Side-chain changes in a minibinder against a lipocalin-like protein

The target was a lipocalin-like domain-containing protein from Flavobacteriaceae.

Target sequence: MKNLIYLFILTLGIISCSSDNTTEINNSDLIGEWSWTNTDGGIAAHIHETPETTGKIIHLNLIGNYEYSVTENGTKISSGIYKLIMKKSIYSGEMERFIQLPENQQYIGIVTRGIIKTYEINKLDISDNNHDGIGSGFEKIE

Starting minibinder: MEIVERLREIGERYGLLSERARALLERFERTATPEDERILAKMLKAVENRPFGFYIALRYIEIRLQ

Predicted starting complex, target first:
Amino acid sequence: MKNLIYLFILTLGIISCSSDNTTEINNSDLIGEWSWTNTDGGIAAHIHETPETTGKIIHLNLIGNYEYSVTENGTKISSGIYKLIMKKSIYSGEMERFIQLPENQQYIGIVTRGIIKTYEINKLDISDNNHDGIGSGFEKIE
Amino acid sequence: MEIVERLREIGERYGLLSERARALLERFERTATPEDERILAKMLKAVENRPFGFYIALRYIEIRLQ
């Protein structure tokens, strides 16, 4: 009696886990190496950071298997697996892609969790979708 | 040219001008102060020609409209 109940519960759990595959969200337009151009925001636009103001050259490399790396002045400062989920944008009201790099104790100079959008073929934005109103801009390296 | 019209242009350019965004801009246009316009102009100059500029401006407007 108990063995049948456990088997049934395990079967349902396995099926549920197998059907939850995050690789369904298309990232093909995100693939590439991206040069950080700015981080801006705040309620009164008081945050404005660029390579010129910080002395930092930051590259974000995104790979099709959801691997990422971040370099600062040629040194890798972060790497791992990023997540891509669908989240409601506070401004469009639509479900949009939301990127999540792993949570770190150290701020690395770019928004690492936010609505991610490519535009004008070679540009990318990550906007935090929070009350802070902070976003990072990038241009594709090619 | 008014700051609200520029925001409409940016929103249309990047496909961000939803019905909600249009309604917020219309409400704001009726209540905006000269200080609001100076703040928004500064925001847009820092992030002009980027989708993020539209997001940050709409967030400011939402706060101002409560």
């Amino acid at each position: 009696m108990k063995n049948l109940i456990y088997l049934f519960i395990l079967t349902l759990g396995i099926i549920s886990c197998s059907s939850d595959n995050t690789t369904e969200i298309n990232n093909s337009d995100l693939i590439g190496e991206w040069s950080w151009t700015n981080t801006d925001g705040g309620i009164a636009a008081h945050i404005h950071e660029t390579p010129e103001t910080t002395g930092k050259i930051i590259h974000l490399n995104l790979i099709g298997n959801y691997e990422y790396s971040v370099t600062e002045n040629g040194t890798k400062i972060s790497s791992g697996i990023y997540k891509l989920i669908m989240k409601k944008s506070i401004y469009s009201g639509e479900m949009e892609r939301f990127i999540q790099l792993p949570e770190n104790q150290q701020y690395i100079g770019i928004v690492t969790r936010g609505i991610i959008k490519t535009y004008e073929i070679n540009k990318l934005d990550i906007s935090d979708n929070n009350h802070d109103g902070i976003g990072s801009g990038f241009e594709k390296i090619e | 040219m008014e700051i609200v019209e520029r925001l409409r242009e940016i929103g249309e350019r990047y496909g961000l001008l939803s019905e909600r965004a249009r309604a917020l801009l219309e409400r704001f246009e009726r209540t905006a102060t000269p200080e609001d316009e100076r703040i928004l102009a500064k925001m847009l100059k820092a992030v002009e020609n980027r989708p993020f500029g539209f997001y940050i401006a709409l967030r400011y407007i939402e706060i101002r409209l409560q």

All structures and binding effects described here were computed, and none was measured.

1. The first variant changed arginine 59 to tyrosine, in the binder's fourth helix. The starting design could not be placed reliably on the target, so the arginine had no contacts to describe. The change was predicted to be very helpful, and this variant became the incumbent, the design on which the next change was made. Tyr59 lay against the target's Ile90, Tyr91 and His131 and formed a hydrogen bond with His131. An aromatic ring tipped with a hydroxyl probably suited this partly nonpolar patch better than a flexible, charged chain did.

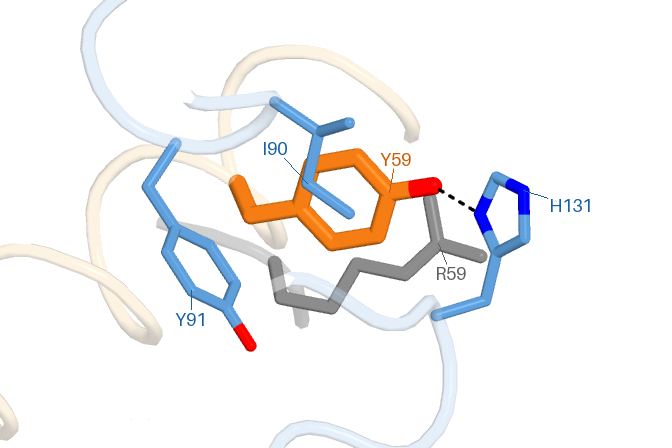
Arginine 59 to tyrosine, with the old side chain in gray, the new one in orange, and the target's Ile90, Tyr91 and His131 in blue. In every panel, a dashed line is a polar contact in that particular model; some don't hold up in repeat predictions, and the text doesn't count them.

2. A turn further along the same helix, glutamate 62 was changed to glutamine. The glutamate had only grazed the target's Ile90. This was expected to help, and it joined Tyr59 in the incumbent. Gln62 made hydrogen bonds to the target backbone at Ile90 and Tyr91. The likely reason was that an amide can donate hydrogen bonds as well as accept them, whereas a carboxylate of almost the same shape can only accept.

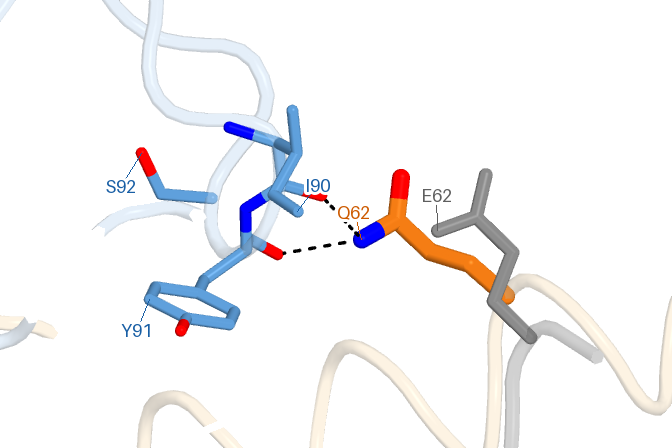
Glutamate 62 to glutamine, beside the target's Ile90, Tyr91 and Ser92.

3. In the loop leading into the fourth helix, arginine 50 was changed to tyrosine. The arginine had formed salt bridges with the target's Asp40 and Asp125 and rested against Tyr119 and Asp125. The change was predicted to be very harmful, so the incumbent stood. The variant had no dependable placement on the target, presumably because a neutral ring could not replace a positive charge between the aspartates.

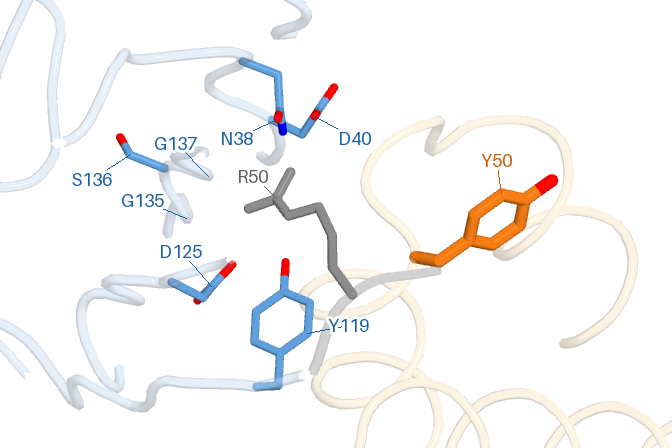
Arginine 50 to tyrosine, among target residues including Asp40, Tyr119 and Asp125.

4. Next came proline 51 to glycine, at the start of the fourth helix, where the proline ring had nestled against the target's Lys117, Tyr119 and Asp125. This was expected to hurt badly, and the proline stayed. No clear bound arrangement emerged. Glycine removed the ring's contact surface and also freed the backbone, and either loss could have mattered.

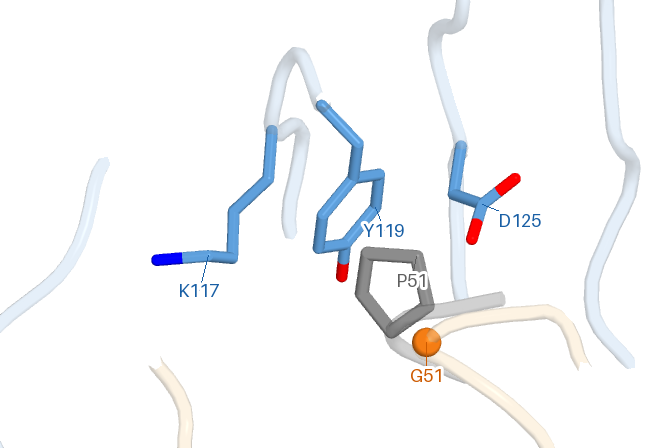
Proline 51 to glycine, with the target's Lys117, Tyr119 and Asp125.

5. Leucine 58 to phenylalanine altered a fourth-helix residue that had made only glancing contact with the target's Tyr91 and Ser92. It was predicted to be harmful and was set aside. Phe58 merely brushed Tyr91, while the binder's Leu16 lost its packing against target Lys117, and binder Arg20 came away from target Gly93. The larger ring may have nudged the binder out of position without gaining useful contact of its own.

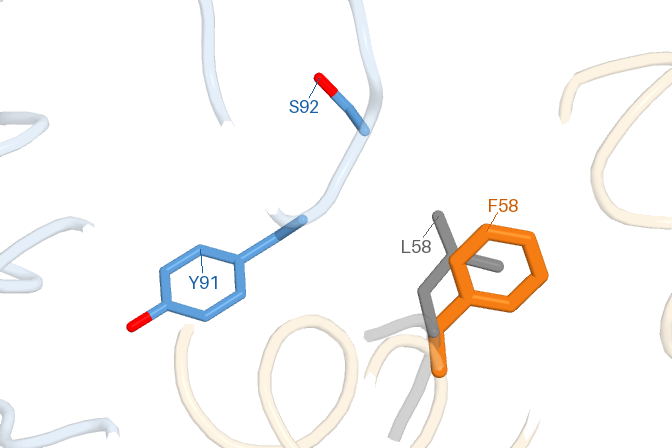
Leucine 58 to phenylalanine, near the target's Tyr91 and Ser92.

6. Also in the fourth helix, isoleucine 56 was changed to aspartate. The isoleucine had been only just within reach of the target's Gly133. The prediction was that this would be very harmful, and the incumbent was kept. The variant could not be positioned with any certainty. So faint an original contact did not explain the result, although aspartate might have weakened the helix or put a charge in nonpolar surroundings.

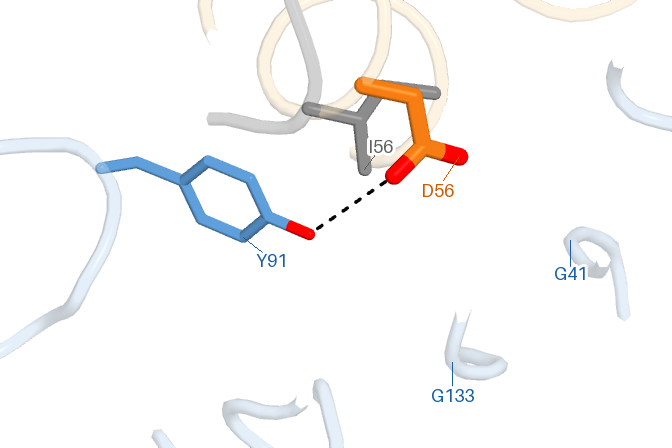
Isoleucine 56 to aspartate, with the target's Gly41, Tyr91 and Gly133.

7. One residue earlier, tyrosine 55 was changed to arginine. The tyrosine had packed against the target's Tyr91, Glu96, Ile115 and Ser127, with a hydrogen bond to Glu96. The change was expected to help, and the incumbent now carried Arg55 along with Tyr59 and Gln62. The arginine still lay against Tyr91 and formed a salt bridge with Glu96. Elsewhere, the backbone of binder Tyr14 gained a hydrogen bond to target Lys117, while packing was lost between binder Arg20 and target Gly93 and between binder Arg50 and target Asp125. Pairing with the glutamate's charge seemed to be worth more than the ring's broader contact, though the shifts elsewhere may have contributed.

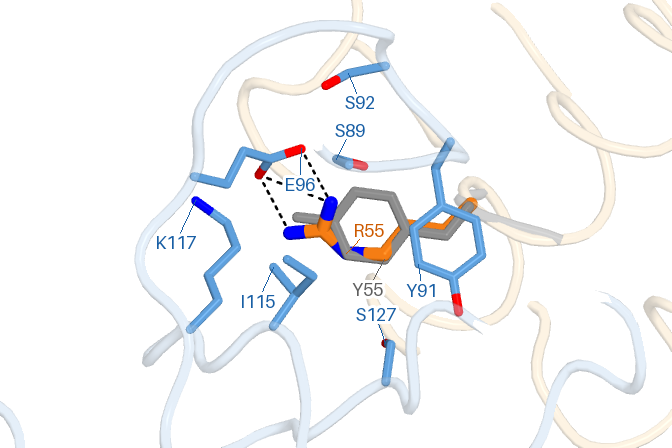
Tyrosine 55 to arginine, among target residues including Tyr91, Glu96, Ile115 and Ser127.

8. Serine 18 to proline fell in the loop between the binder's first and second helices, where the serine had no consistent contact with the target. It was predicted to be very harmful and was not carried forward. The binder no longer took up a well-defined position. Contacts offered no explanation, but proline restricts the backbone and lacks an amide hydrogen, so it may have distorted a turn that the fold needed.

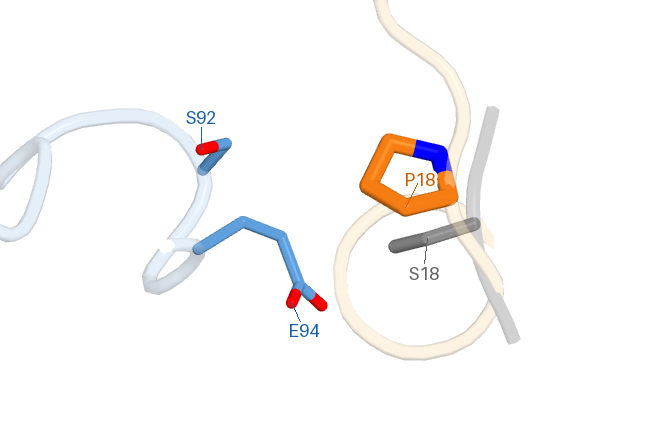
Serine 18 to proline, shown with the target's Ser92 and Glu94.

9. Back in the fourth helix, glutamine 62 was changed to valine. The glutamine had been hydrogen-bonded to the target backbone at Ile90 and Tyr91. Valine was expected to hurt a great deal, and Gln62 remained. There was no trustworthy model of the complex to inspect. Like the earlier glutamate, valine had no side-chain donor to offer, and its short, branched shape was probably also less comfortable in a helix.

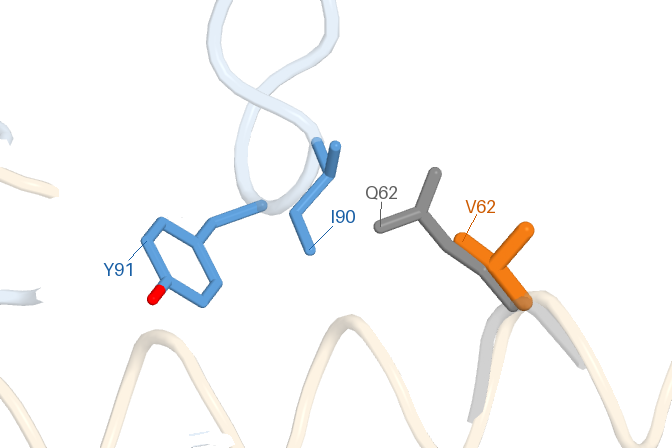
Glutamine 62 to valine, with the variant superimposed on the earlier design's position beside the target's Ile90 and Tyr91.

10. Proline 51 to leucine replaced the ring that sat against the target's Lys117, Tyr119 and Asp125. This was predicted to be very harmful, leaving the incumbent in place. Leu51 touched the same residues, but the surrounding interface rearranged. Binder Arg50 lost its salt bridge to target Asp40 and its packing on Tyr119, and the backbone of binder Tyr14 lost its bond to target Lys117. New hydrogen bonds ran from the backbone of binder Glu48 to target Asp40 and from binder Asn49 to target Asp125, and binder Arg55 reached target Ile115. These gains apparently did not compensate, suggesting that the proline served partly to hold the neighboring arginine in place.

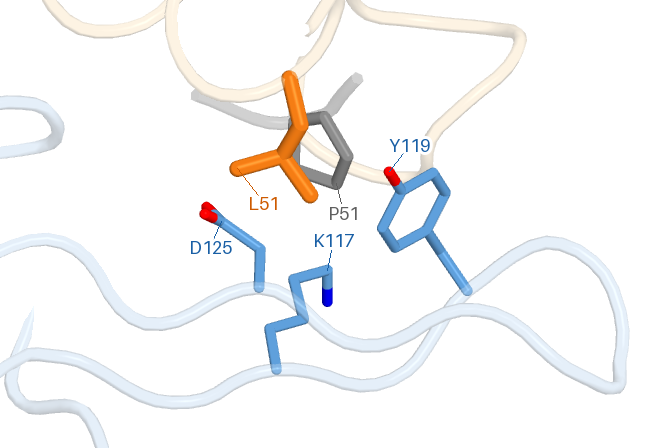
Proline 51 to leucine, beside the target's Lys117, Tyr119 and Asp125.

11. In the loop before the fourth helix, alanine 46 was changed to leucine. The alanine had lightly touched the target's Asp40 and His48. The change was predicted to be harmless but no real help, so the incumbent kept its alanine. Leu46 did settle against His48, but the added contact may have been too exposed or peripheral to matter.

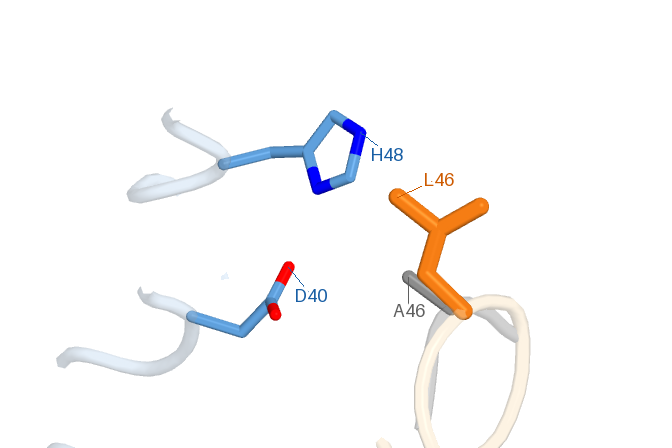
Alanine 46 to leucine, near the target's Asp40 and His48.

12. Arginine 50 was then changed to serine. In this incumbent, the loop arginine bridged the target's Asp40 and Asp125, lay against Asn38 and Tyr119, and gave a hydrogen bond to the backbone of Gly135. Serine was expected to hurt severely and was not adopted. The variant found no convincing position on the target. Although polar, serine probably lacked both the reach and the charge for this acidic site.

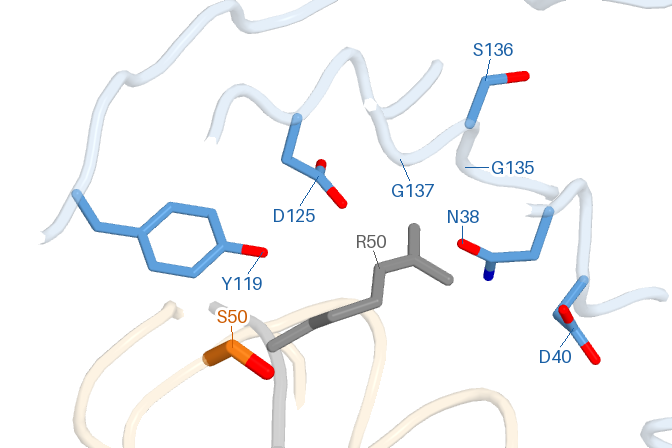
Arginine 50 to serine, among target residues including Asn38, Asp40, Tyr119, Asp125 and Gly135.

13. Arginine 50 to tyrosine was tried again, now with Arg55 in the binder. It replaced the same salt bridges to the target's Asp40 and Asp125 and the contacts with Asn38, Tyr119 and Gly135. Once more it was predicted to be very harmful, and the arginine stayed. The binding arrangement was again uncertain. That both a large and a small neutral residue fared so poorly pointed to a need for charge, which bulk alone could not meet.

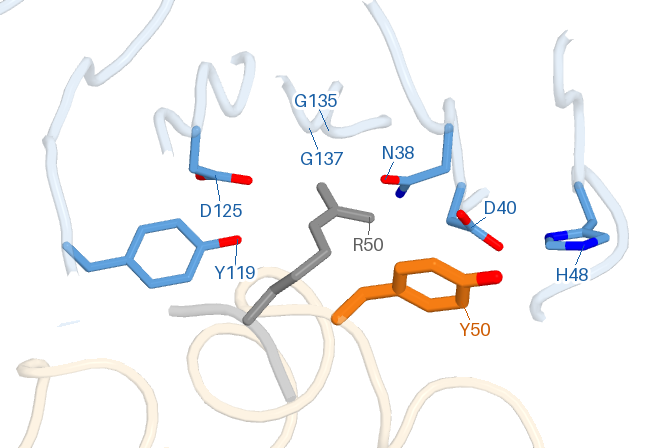
Arginine 50 to tyrosine, with target residues including Asp40, His48, Tyr119 and Asp125.

14. Phenylalanine 52 to tyrosine added a hydroxyl near the start of the fourth helix. The phenylalanine had fitted against the target's Asp40, Gly41, Ser127, Gly133, Ile134 and Gly135, and its backbone had hydrogen-bonded to Asp125. The addition was expected to hurt greatly, and the incumbent was unchanged. No reliable complex was obtained. The target's glycines probably let the ring lie very close to the main chain, leaving no room for a hydroxyl, or no partner for it once buried.

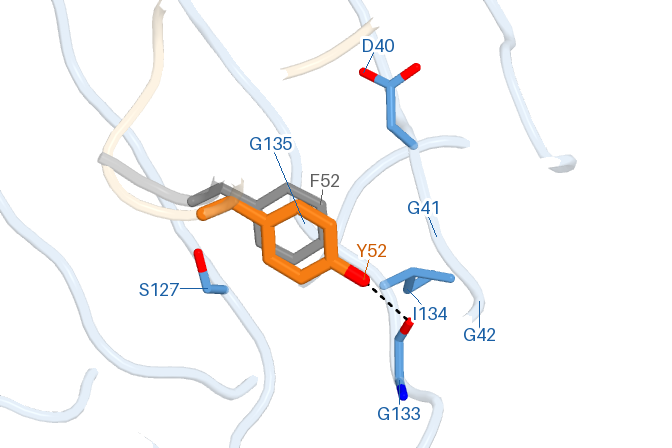
Phenylalanine 52 to tyrosine, among target residues including Gly41, Ser127, Gly133, Ile134 and Gly135.

15. Proline 51 to valine put a compact, branched side chain where the ring had met the target's Lys117, Tyr119 and Asp125. Predicted to be very harmful, it was dropped. The binder's placement was left unresolved. Taken with glycine and leucine, this suggested that neither small size nor nonpolar surface could stand in for proline's shape and constrained backbone.

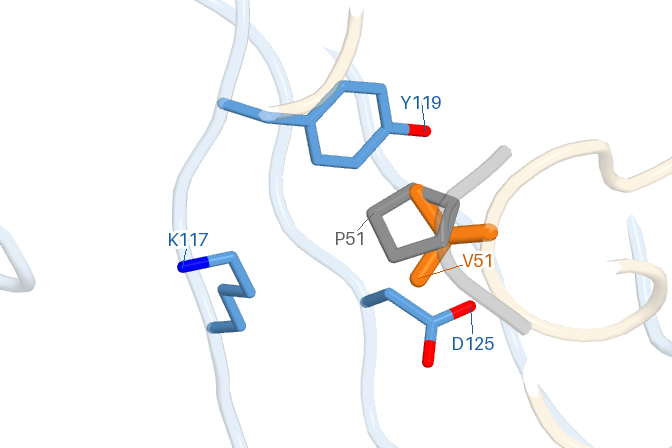
Proline 51 to valine, next to the target's Lys117, Tyr119 and Asp125.

16. In the first helix, tyrosine 14 was changed to isoleucine. The tyrosine had leaned on the target's Tyr119 and Glu120, hydrogen-bonding to Glu120 and, through its own backbone, to Lys117. The change was expected to hurt substantially, and Tyr14 was retained. Ile14 kept only the contact with Tyr119. Binder Arg50 also lost its packing on target Tyr119, as did binder Pro51 on target Lys117, while binder Arg13 gained a salt bridge to target Glu120 and binder Arg55 met target Ile115. The tyrosine's long ring and hydroxyl may have steadied this whole side of the interface.

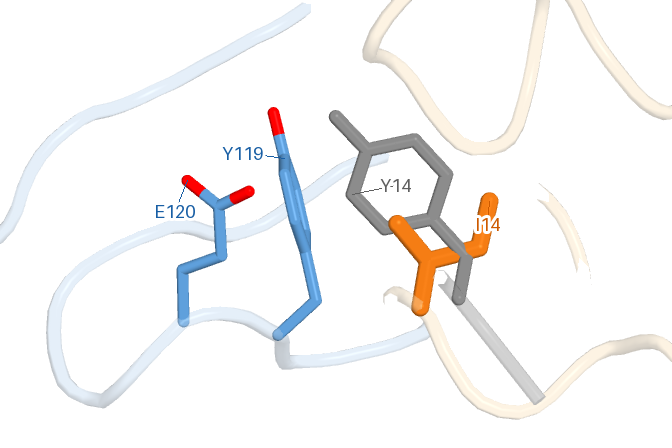
Tyrosine 14 to isoleucine, beside the target's Tyr119 and Glu120.

The best design overall was variant 7, which combined arginine 59 to tyrosine, glutamate 62 to glutamine and tyrosine 55 to arginine. Together these changes were predicted to be very helpful relative to the start, and the interface was modelled with confidence.

Final minibinder: MEIVERLREIGERYGLLSERARALLERFERTATPEDERILAKMLKAVENRPFGFRIALYYIQIRLQ

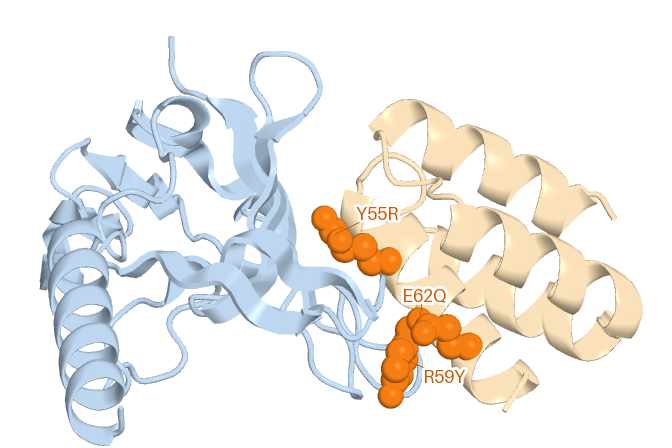
The whole final complex, with the target in pale blue, the binder in pale orange and the side chains that differ from the start as orange spheres.

The predictions favored an interface carried by the binder's fourth helix and the loop before it. At its center they preferred arginine at position 50 to pair with the target's Asp40 and Asp125, proline at 51 against the target's Lys117, Tyr119 and Asp125, and phenylalanine at 52 on the glycine-rich surface. Further along, they favored a positive side chain at 55 for target Glu96, a hydrogen-bonding aromatic at 59 for target Ile90 and His131, and an amide at 62 for the target backbone at Ile90 and Tyr91. From the first helix, tyrosine at 14 was preferred against the target's Tyr119 and Glu120. The binder's Arg20 and Lys42 also bonded to the target backbone at Ser92 and Ala44, respectively, and binder Val47 rested on target Asp40, but these positions were never varied.

The predictions argued against removing the charge at binder position 50, replacing the proline at 51, adding a hydroxyl at 52, or putting branched nonpolar residues in place of the hydrogen-bonding ones at 14 and 62. They also disfavored proline at 18 and aspartate at 56, even though the original residues had little or no contact with the target. Extra bulk at lightly touching positions offered no predicted gain, being harmless at 46 and harmful at 58.